Substitutions in a minibinder against a halobacterial UspA domain protein

Target, a UspA domain protein from Halobacteria: MTDLLQRTLVPVKNSDDAIATCTALADYLDGDTKLVAILHVAEQTEGYMDHASPEALRERANELFALCGKQLDESLPVRTELRFGTDVVEEIAEAAVELDVDAIVFRPCSERRLTDLLSGDAERRLLRNAPCPVVTLSDDGGVSEVSA

Starting binder: EITVEGDADRRSITFTIVARDRRGRRRLLRLTFPSNVSLDEALAALRRFLRSRSFRRFLRRLFRRSVRVDVDDFAERPDGGRLIRVARATLRPR

Predicted complex (target, then binder):
């Protein structure tokens, strides 16, 4: 019997995503957790991104991964994944299959203007393509934020 | 009292987990199942989650005490693709 959060894929886009998502997710994880795969997709455009070397992109990704690690118990089975691709939604779906995750976890799917560009078309495309359930951790649950 | 509100459309089944007390309602989290998951499969997964250690851990942090979750097994079928009430969880101190 598998808990939906035993093997999770956690896409992160930037530092705010990394902190918010991993902070919220940490409340659910314990010693039974089998995998936390933190995924960053570096969007690839051939010949367009000459101002960011592969080493620079990897260093930025490693900074994001470190931020996620700070929010999570160091005993958790965290795996980091940097992927390069032209379609972030497709890369997320492919990683979910390859890592055999139980769920893809996003930070809040709030209708607030926090990151509305992330939630619109990308979320819809992901729900059509996802091989597993999508869990969104609500900021409206505000309880994690209120219980200081 | 924690309740689960379900909504099924053409593309997905979404369960919103809501805390209710005398002061109001508050959305806790949302589970969205893609279109290739049947309602029966989604309900089974929801029941597993509500009984899971992960959910109880979250509730203990939320209420800052040990709680016991009993899930009533009275999910009703949707009328016209909408769910009225899918599950109820009652919190008990240990």
């Amino acid at each position: 019997m598998t808990d939906l959060l035993q093997r999770t894929l956690v896409p992160v886009k930037n530092s705010d995503d990394a902190i918010a998502t991993c902070t919220a997710l940490a409340d659910y994880l314990d010693g039974d957790t089998k995998l936390v795969a933190i995924l960053h997709v570096a969007e690839q455009t051939e010949g367009y991104m000459d101002h960011a070397s592969p080493e620079a992109l990897r260093e930025r990704a490693n900074e994001l991964f470190a931020l996620c690690g700070k929010q999570l118990d160091e005993s958790l089975p965290v795996r980091t994944e940097l992927r390069f691709g032209t379609d972030v939604v497709e890369e997320i779906a492919e990683a979910a299959v390859e890592l055999d995750v139980d769920a893809i976890v996003f930070r809040p799917c709030s209708e607030r203007r926090l990151t509305d560009l992330l939630s619109g078309d990308a979320e819809r495309r992901l729900l059509r393509n996802a091989p597993c359930p999508v869990v969104t951790l609500s900021d409206d649950g505000g309880v994690s934020e209120v219980s200081a | 009292e924690i309740t689960v509100e379900g909504d099924a459309d053409r593309r997905s089944i979404t369960f919103t987990i809501v805390a209710r007390d005398r002061r109001g309602r508050r959305r806790l989290l949302r589970l969205t199942f893609p279109s290739n998951v049947s309602l029966d499969e989604a309900l089974a997964a929801l029941r597993r989650f509500l009984r899971s250690r992960s959910f109880r851990r979250f509730l203990r942090r939320l209420f800052r005490r040990s709680v016991r979750v009993d899930v009533d097994d009275f999910a009703e079928r949707p009328d016209g693709g909408r769910l009225i009430r899918v599950a109820r969880a009652t919190l008990r101190p240990r």

All structures and effects on binding described here were computed, not measured.

1. The takeaway for R61N+R64H was that predicted binding held steady. In the binder's second helix, R61 had formed a salt bridge with target D27, whereas N61 hydrogen-bonded to that residue's backbone. Loop position 64 had no lasting contact either way. The salt bridge seemed dispensable, perhaps offset by new contacts from binder F58 to target D27 and binder R27 to target D139. The starting design remained the parent sequence.

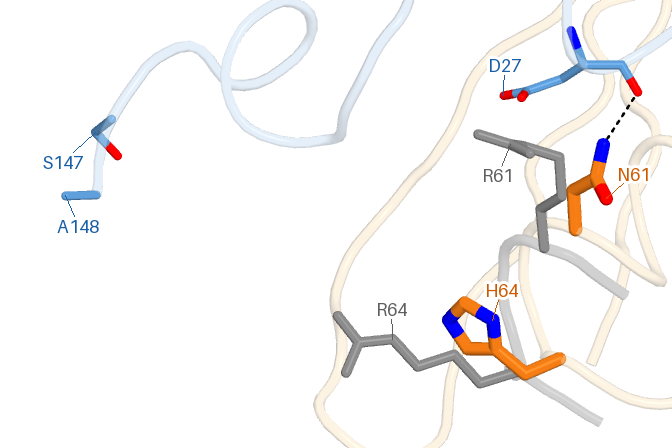
R61N+R64H near target D27, S147 and A148, with old side chains gray, new ones orange and target residues blue. Dashes in these pictures mark polar contacts in a single prediction; the text counts only contacts that most of the models share.

2. For the R27L+R61L variant, expected binding was on par with the parent sequence's. Binder position 27, on the third strand, traded a salt bridge with target D140 for packing and a backbone hydrogen bond at S138. L61 still lay against target D27, without the charge pairing. Neither arginine appeared essential, although a new bridge from binder R53 to target D30 may have compensated. Neither substitution was kept.

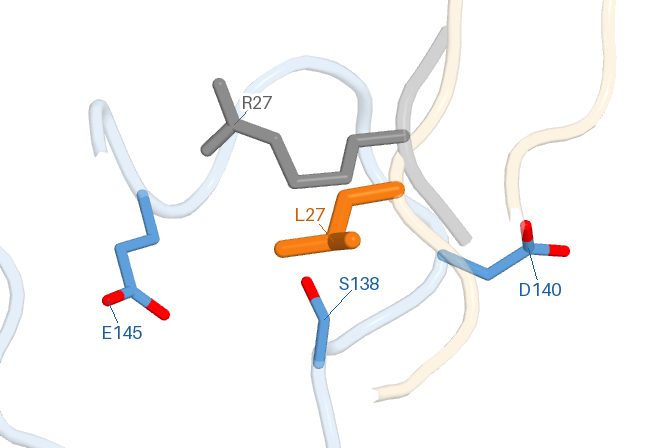
R27L with target S138, D140 and E145.

3. As for L28F+R30N+F58H, the binder ended up binding worse in the prediction. On its third strand, L28 had only grazed target S138, while R30 had paired backbone to backbone with T136. F58, in the second helix, had rested against target Y28. The variant could not be placed reliably on the target, so its contacts were unknown and no single substitution could be blamed. All three were dropped.

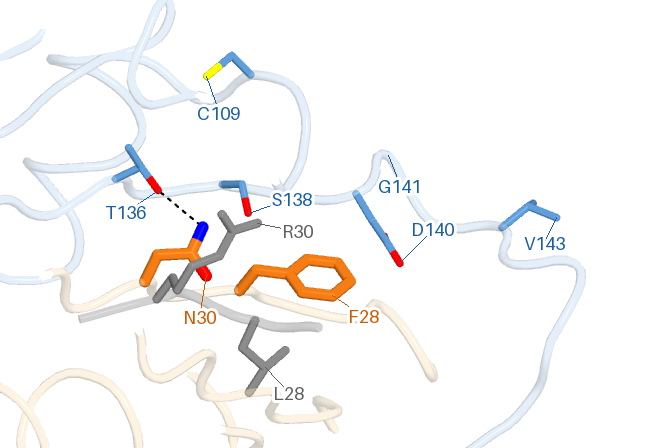
L28F+R30N among target residues including T136, S138 and D140.

4. Carrying T32I+L43K, the binder was predicted to bind more strongly than the parent sequence. On the third strand, I32 kept threonine's backbone hydrogen bond with target V134 and its contact with L127, and added packing against V134. Isoleucine is branched like threonine but has a wholly nonpolar side chain, which plausibly suited this hydrophobic patch. Position 43, in the first helix, stayed off the interface. The binder also shifted, gaining contacts with target R128, D139 and D30, so the credit could not go to I32 alone. This became the parent sequence.

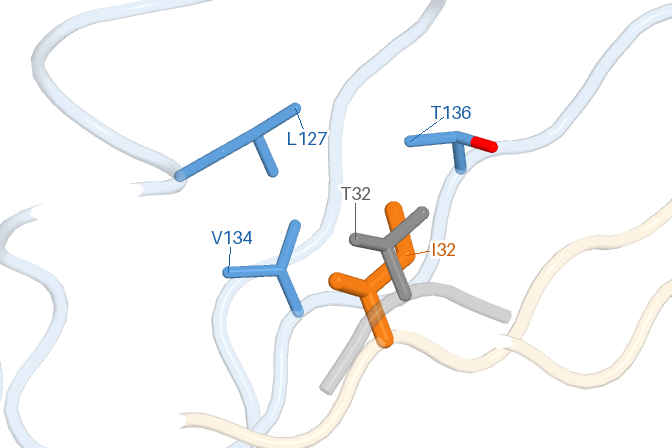
T32I with target L127, V134 and T136.

5. With T16F+L29Q, the modelled binder held the target far more loosely. Binder T16, on the second strand, had touched target V146, and L29, on the third, had lain against target Y28 and L137. No dependable arrangement of the complex emerged. A polar amide may have been a poor match for those two large hydrophobic neighbours, though the bulk of F16 could also have interfered. The pair was discarded.

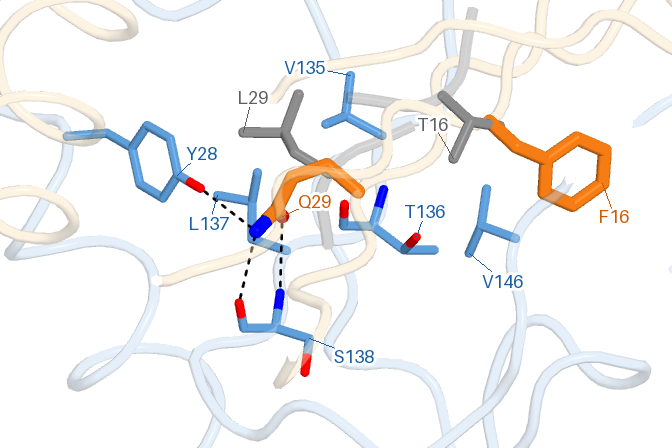
T16F+L29Q with target residues including Y28, L137 and V146.

6. What E5D+R30Y produced was weaker predicted binding. Binder E5, on the first strand, had no regular partner on the target, while R30 had made both a backbone pairing and a further hydrogen bond with target T136. The variant's placement was too uncertain to read. Both replacements of R30 had now accompanied a loss, suggesting that its long, flexible polar side chain mattered, but neither was tested alone. The parent sequence was unchanged.

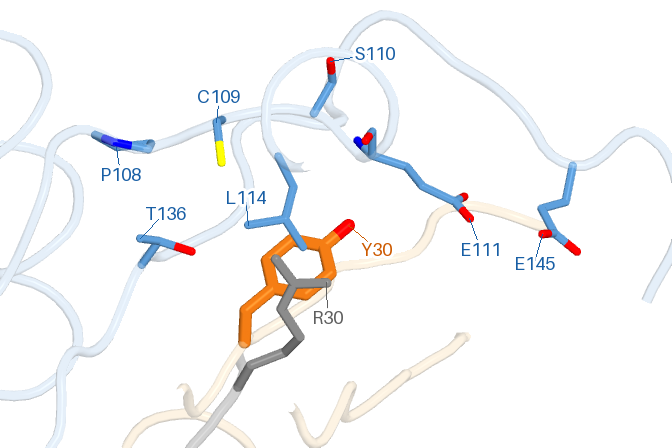
R30Y with target residues including E111, L114 and T136.

7. For L29I+F58G, predicted binding improved. Binder I29 met target Y28 and L137 just as leucine had, keeping that contact hydrophobic. At position 58, the ring that had leaned on target Y28 was gone, and glycine made a backbone hydrogen bond with target D27. Removing the bulk may have let the second helix settle more comfortably, although isoleucine's preference for strands could also have helped. Both were carried forward, despite a lost contact between binder R27 and target D139.

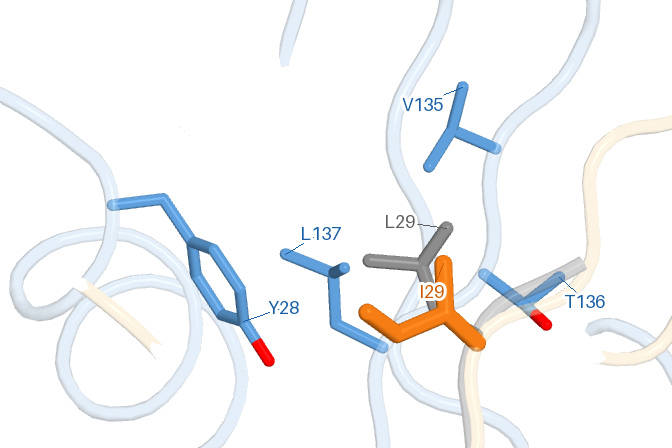
L29I with target Y28, V135, T136 and L137.

8. For the R20E+L28R variant, expected binding was stronger than the parent sequence's. Binder R28 preserved the backbone pairing with target S138 and added a salt bridge to D140. A long, positive side chain plausibly suited this acidic loop better than leucine did. Position 20, on the second strand, made no sustained contact before or after, though its charge reversal could have acted indirectly. Both substitutions were kept.

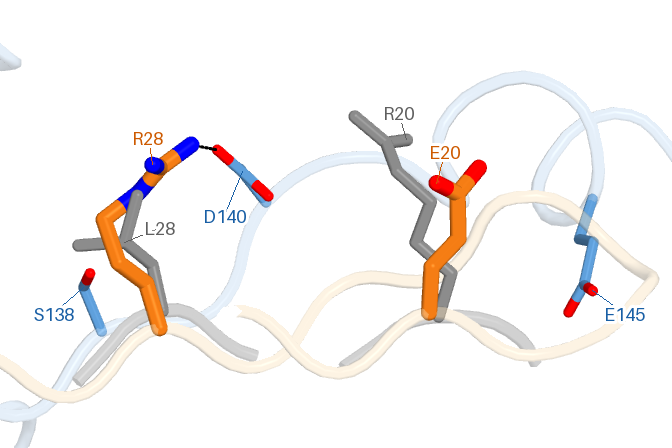
R20E+L28R with target S138, D140 and E145.

9. As for G58Y, the binder ended up with worse predicted binding. Glycine had only brushed target D27 and Y28 in the parent sequence's model. Tyrosine pressed against both, and binder R27 regained its contact with target D139, yet the extra contact did not pay. This single substitution supported the inference that a ring at position 58 crowded the meeting of the binder and target helices. Glycine stayed.

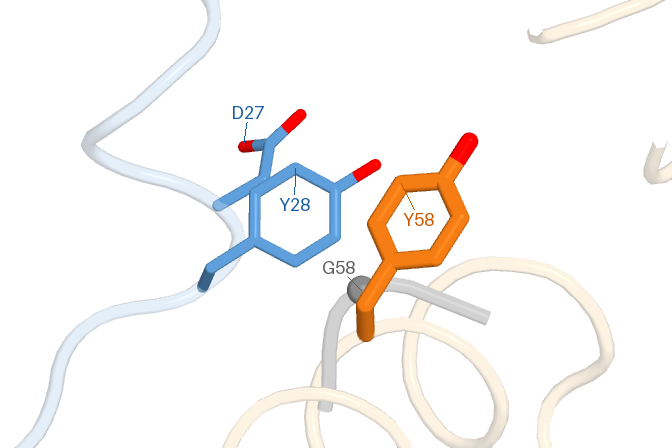
G58Y with target D27 and Y28.

10. Carrying V67L, the binder was predicted to bind much like the parent sequence. Position 67 lay on the fourth strand, where neither valine nor the slightly larger leucine engaged the target. A conservative change away from the interface apparently mattered little, and it was not retained.

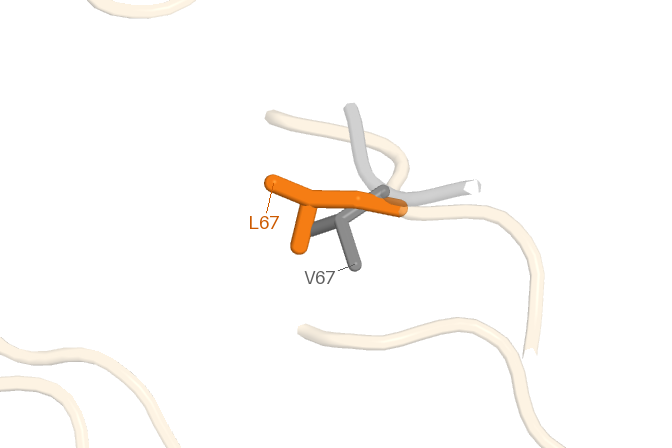
V67L, with no target residue close enough to be drawn.

11. With A19Q+V86T, the modelled binder held the target more loosely. On the second strand, Q19 reached target Y28 with a hydrogen bond that alanine had not made. Position 86, on the fifth strand, remained out of contact. The contacts did not explain the loss. Either a larger polar residue beside target Y28 or a disturbance of the binder's own sheet might have been responsible. Both were dropped.

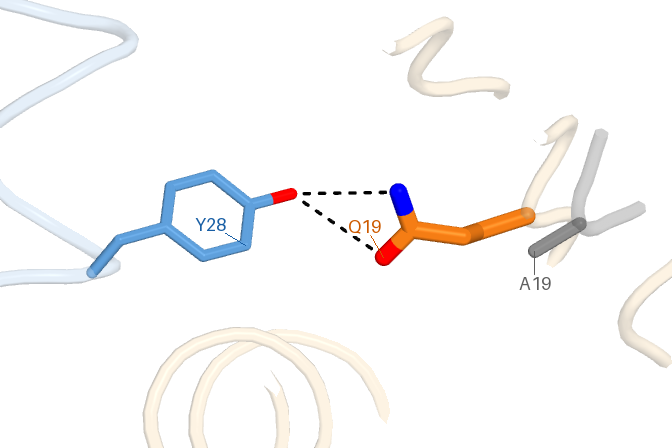
A19Q with target Y28.

12. What S38T+S66N produced was essentially unaltered predicted binding. Both substitutions exchanged small polar residues in binder loops that had no persistent contact with the target. A salt bridge appeared elsewhere, between binder R26 and target D140, without a clear benefit. The parent sequence stood.

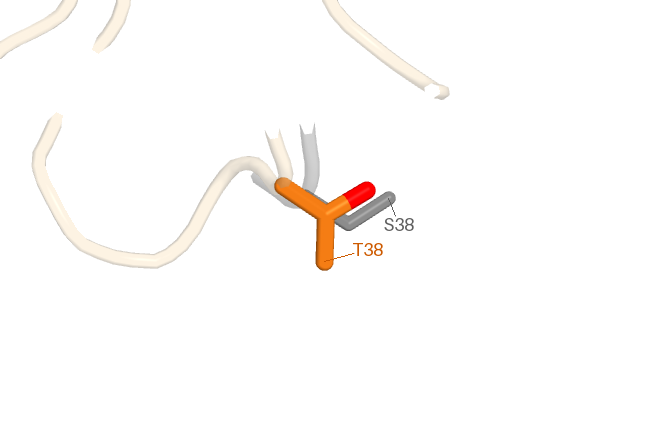
S38T, with no target residue near enough to show.

13. The takeaway for D73R+R88P was that computed binding held steady. The charge reversal on the binder's fourth strand and the proline on its fifth both lay clear of the target, as the original residues had. Proline usually disrupts strand hydrogen bonding, so this tolerance said little about whether the fold would stay as stable. Neither was adopted.

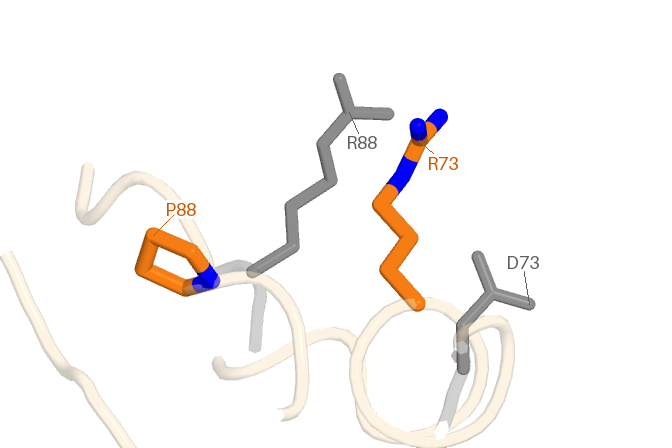
D73R+R88P, with the old binder laid onto the new pose and no target residue within drawing range.

14. For the E1S+S35A+L83T variant, expected binding was stronger than the parent sequence's. In the loop after the binder's third strand, S35 had lightly touched target R128, and alanine gave up that contact. Positions 1 and 83, on the first and fifth strands, were uninvolved throughout, and binder R48 lost contact with target M1. Nothing in these contacts accounted for the gain. All three substitutions entered the parent sequence.

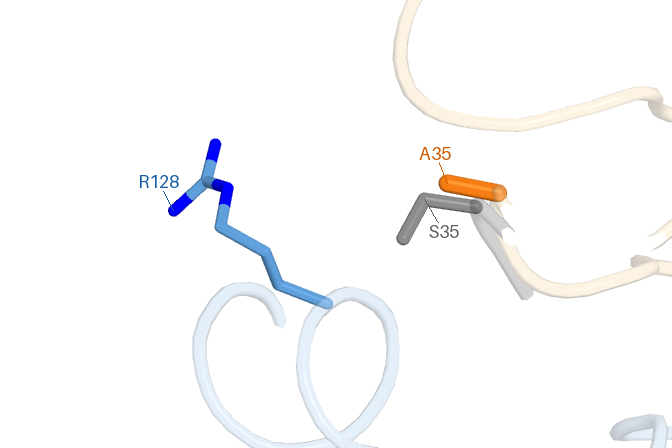
S35A with target R128.

15. As for R88L, the modelled binder ended up binding about as well as before. Leucine, like arginine and proline at this fifth-strand position, found no partner on the target. Binder R48 touched target M1 again, with no evident effect. Position 88 seemed largely irrelevant to the interface, and arginine was retained.

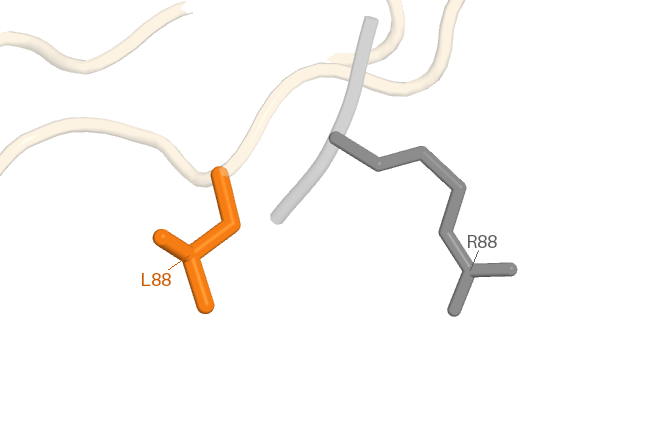
R88L, with no target residue close enough to appear.

16. Carrying F49K+R57V, the binder was predicted to bind far more weakly than the parent sequence. In the first helix, F49 had lain against target L5, whereas lysine contacted L4 and hydrogen-bonded to its backbone. In the second, R57 had stretched along target D27, Y28, L29 and D30, bonding to the backbone of L29, while valine scarcely reached D27. Binder S54 also lost its hydrogen bond to target D3 and its contact with L5, and binder P34 gained a contact with target P133. Putting a charge beside leucines and shortening a far-reaching arginine were both plausible causes. The variant was rejected.

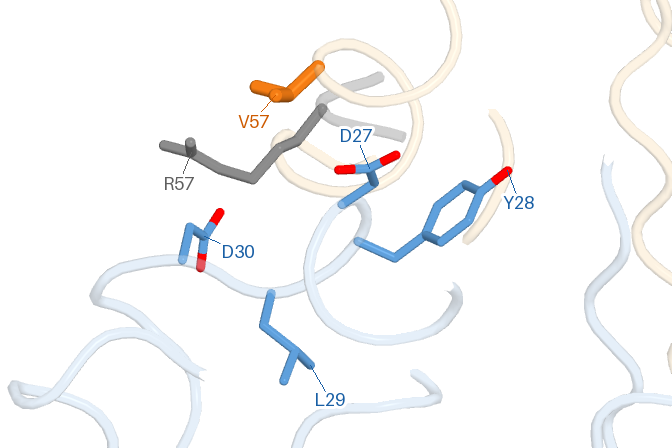
R57V with target D27, Y28, L29 and D30.

17. With R85I, the modelled binder held the target more tightly. Neither residue at this fifth-strand position made a lasting target contact, but binder R53 gained packing against target D32. The effect was presumably indirect, perhaps because isoleucine favors strands and steadied the binder's sheet. The substitution was kept.

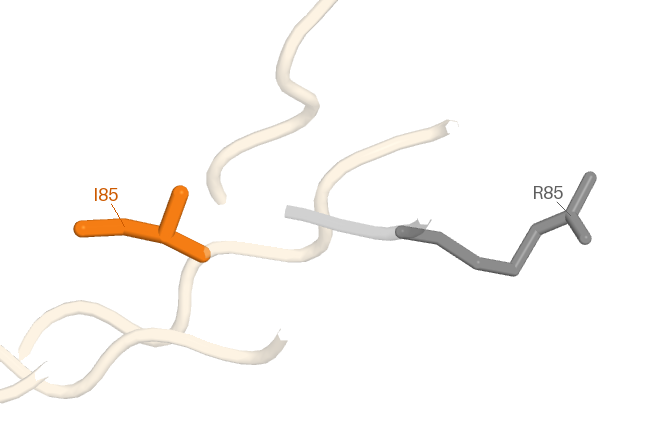
R85I, with the old binder laid onto the new pose and no target residue near enough to draw.

The best design came from variant 17 and carried E1S+R20E+L28R+L29I+T32I+S35A+L43K+F58G+L83T+R85I. Its predicted binding was far better than the starting design's, and its interface was modelled with confidence.

Final binder: SITVEGDADRRSITFTIVAEDRRGRRRRIRLIFPANVSLDEAKAALRRFLRSRSFRRGLRRLFRRSVRVDVDDFAERPDGGRTIIVARATLRPR

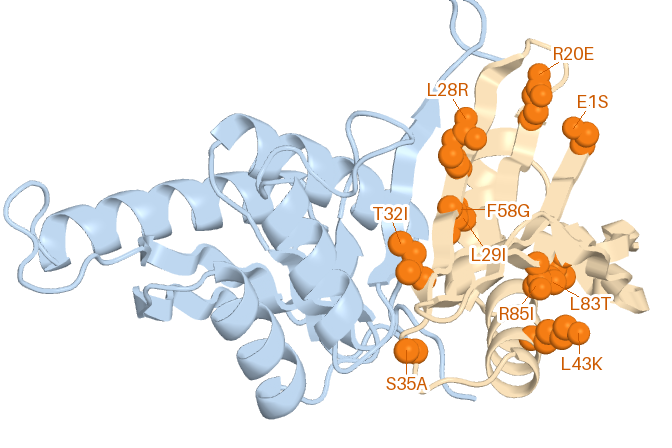
The whole final complex, with the target pale blue, the binder pale orange and side chains that differ from the start as orange spheres.

The predictions favored a binder whose third strand paired along the target's backbone, with binder positions 26, 28, 30 and 32 bonded to target D140, S138, T136 and V134. Hydrophobic side chains suited much of this stretch: binder I29 against target Y28 and L137, L31 against L4 and V135, I32 against L127 and V134, and F33 and P34 against P133 and C132. Arginine suited the acidic end, where binder R28 finally bridged to target E111 and binder R27 to target D27 and D139.

On the helical side, the predictions favored keeping binder F49 against target L4 and L5, the small polar S54 at target D3, and the long R57 along target residues 27 to 30, with glycine at binder position 58. Binder R53 paired with target D32, while the salt bridges from binder R27 and R61 appeared replaceable.

The clearest thing to avoid was tyrosine in place of binder G58. Polar or charged residues at binder positions 29 and 49, a short side chain at 57, replacements of R30 and the A19Q+V86T pair also accompanied predicted losses, though those substitutions were never separated from their companions. An added contact did not reliably improve predicted binding, while R85I improved it from outside the interface.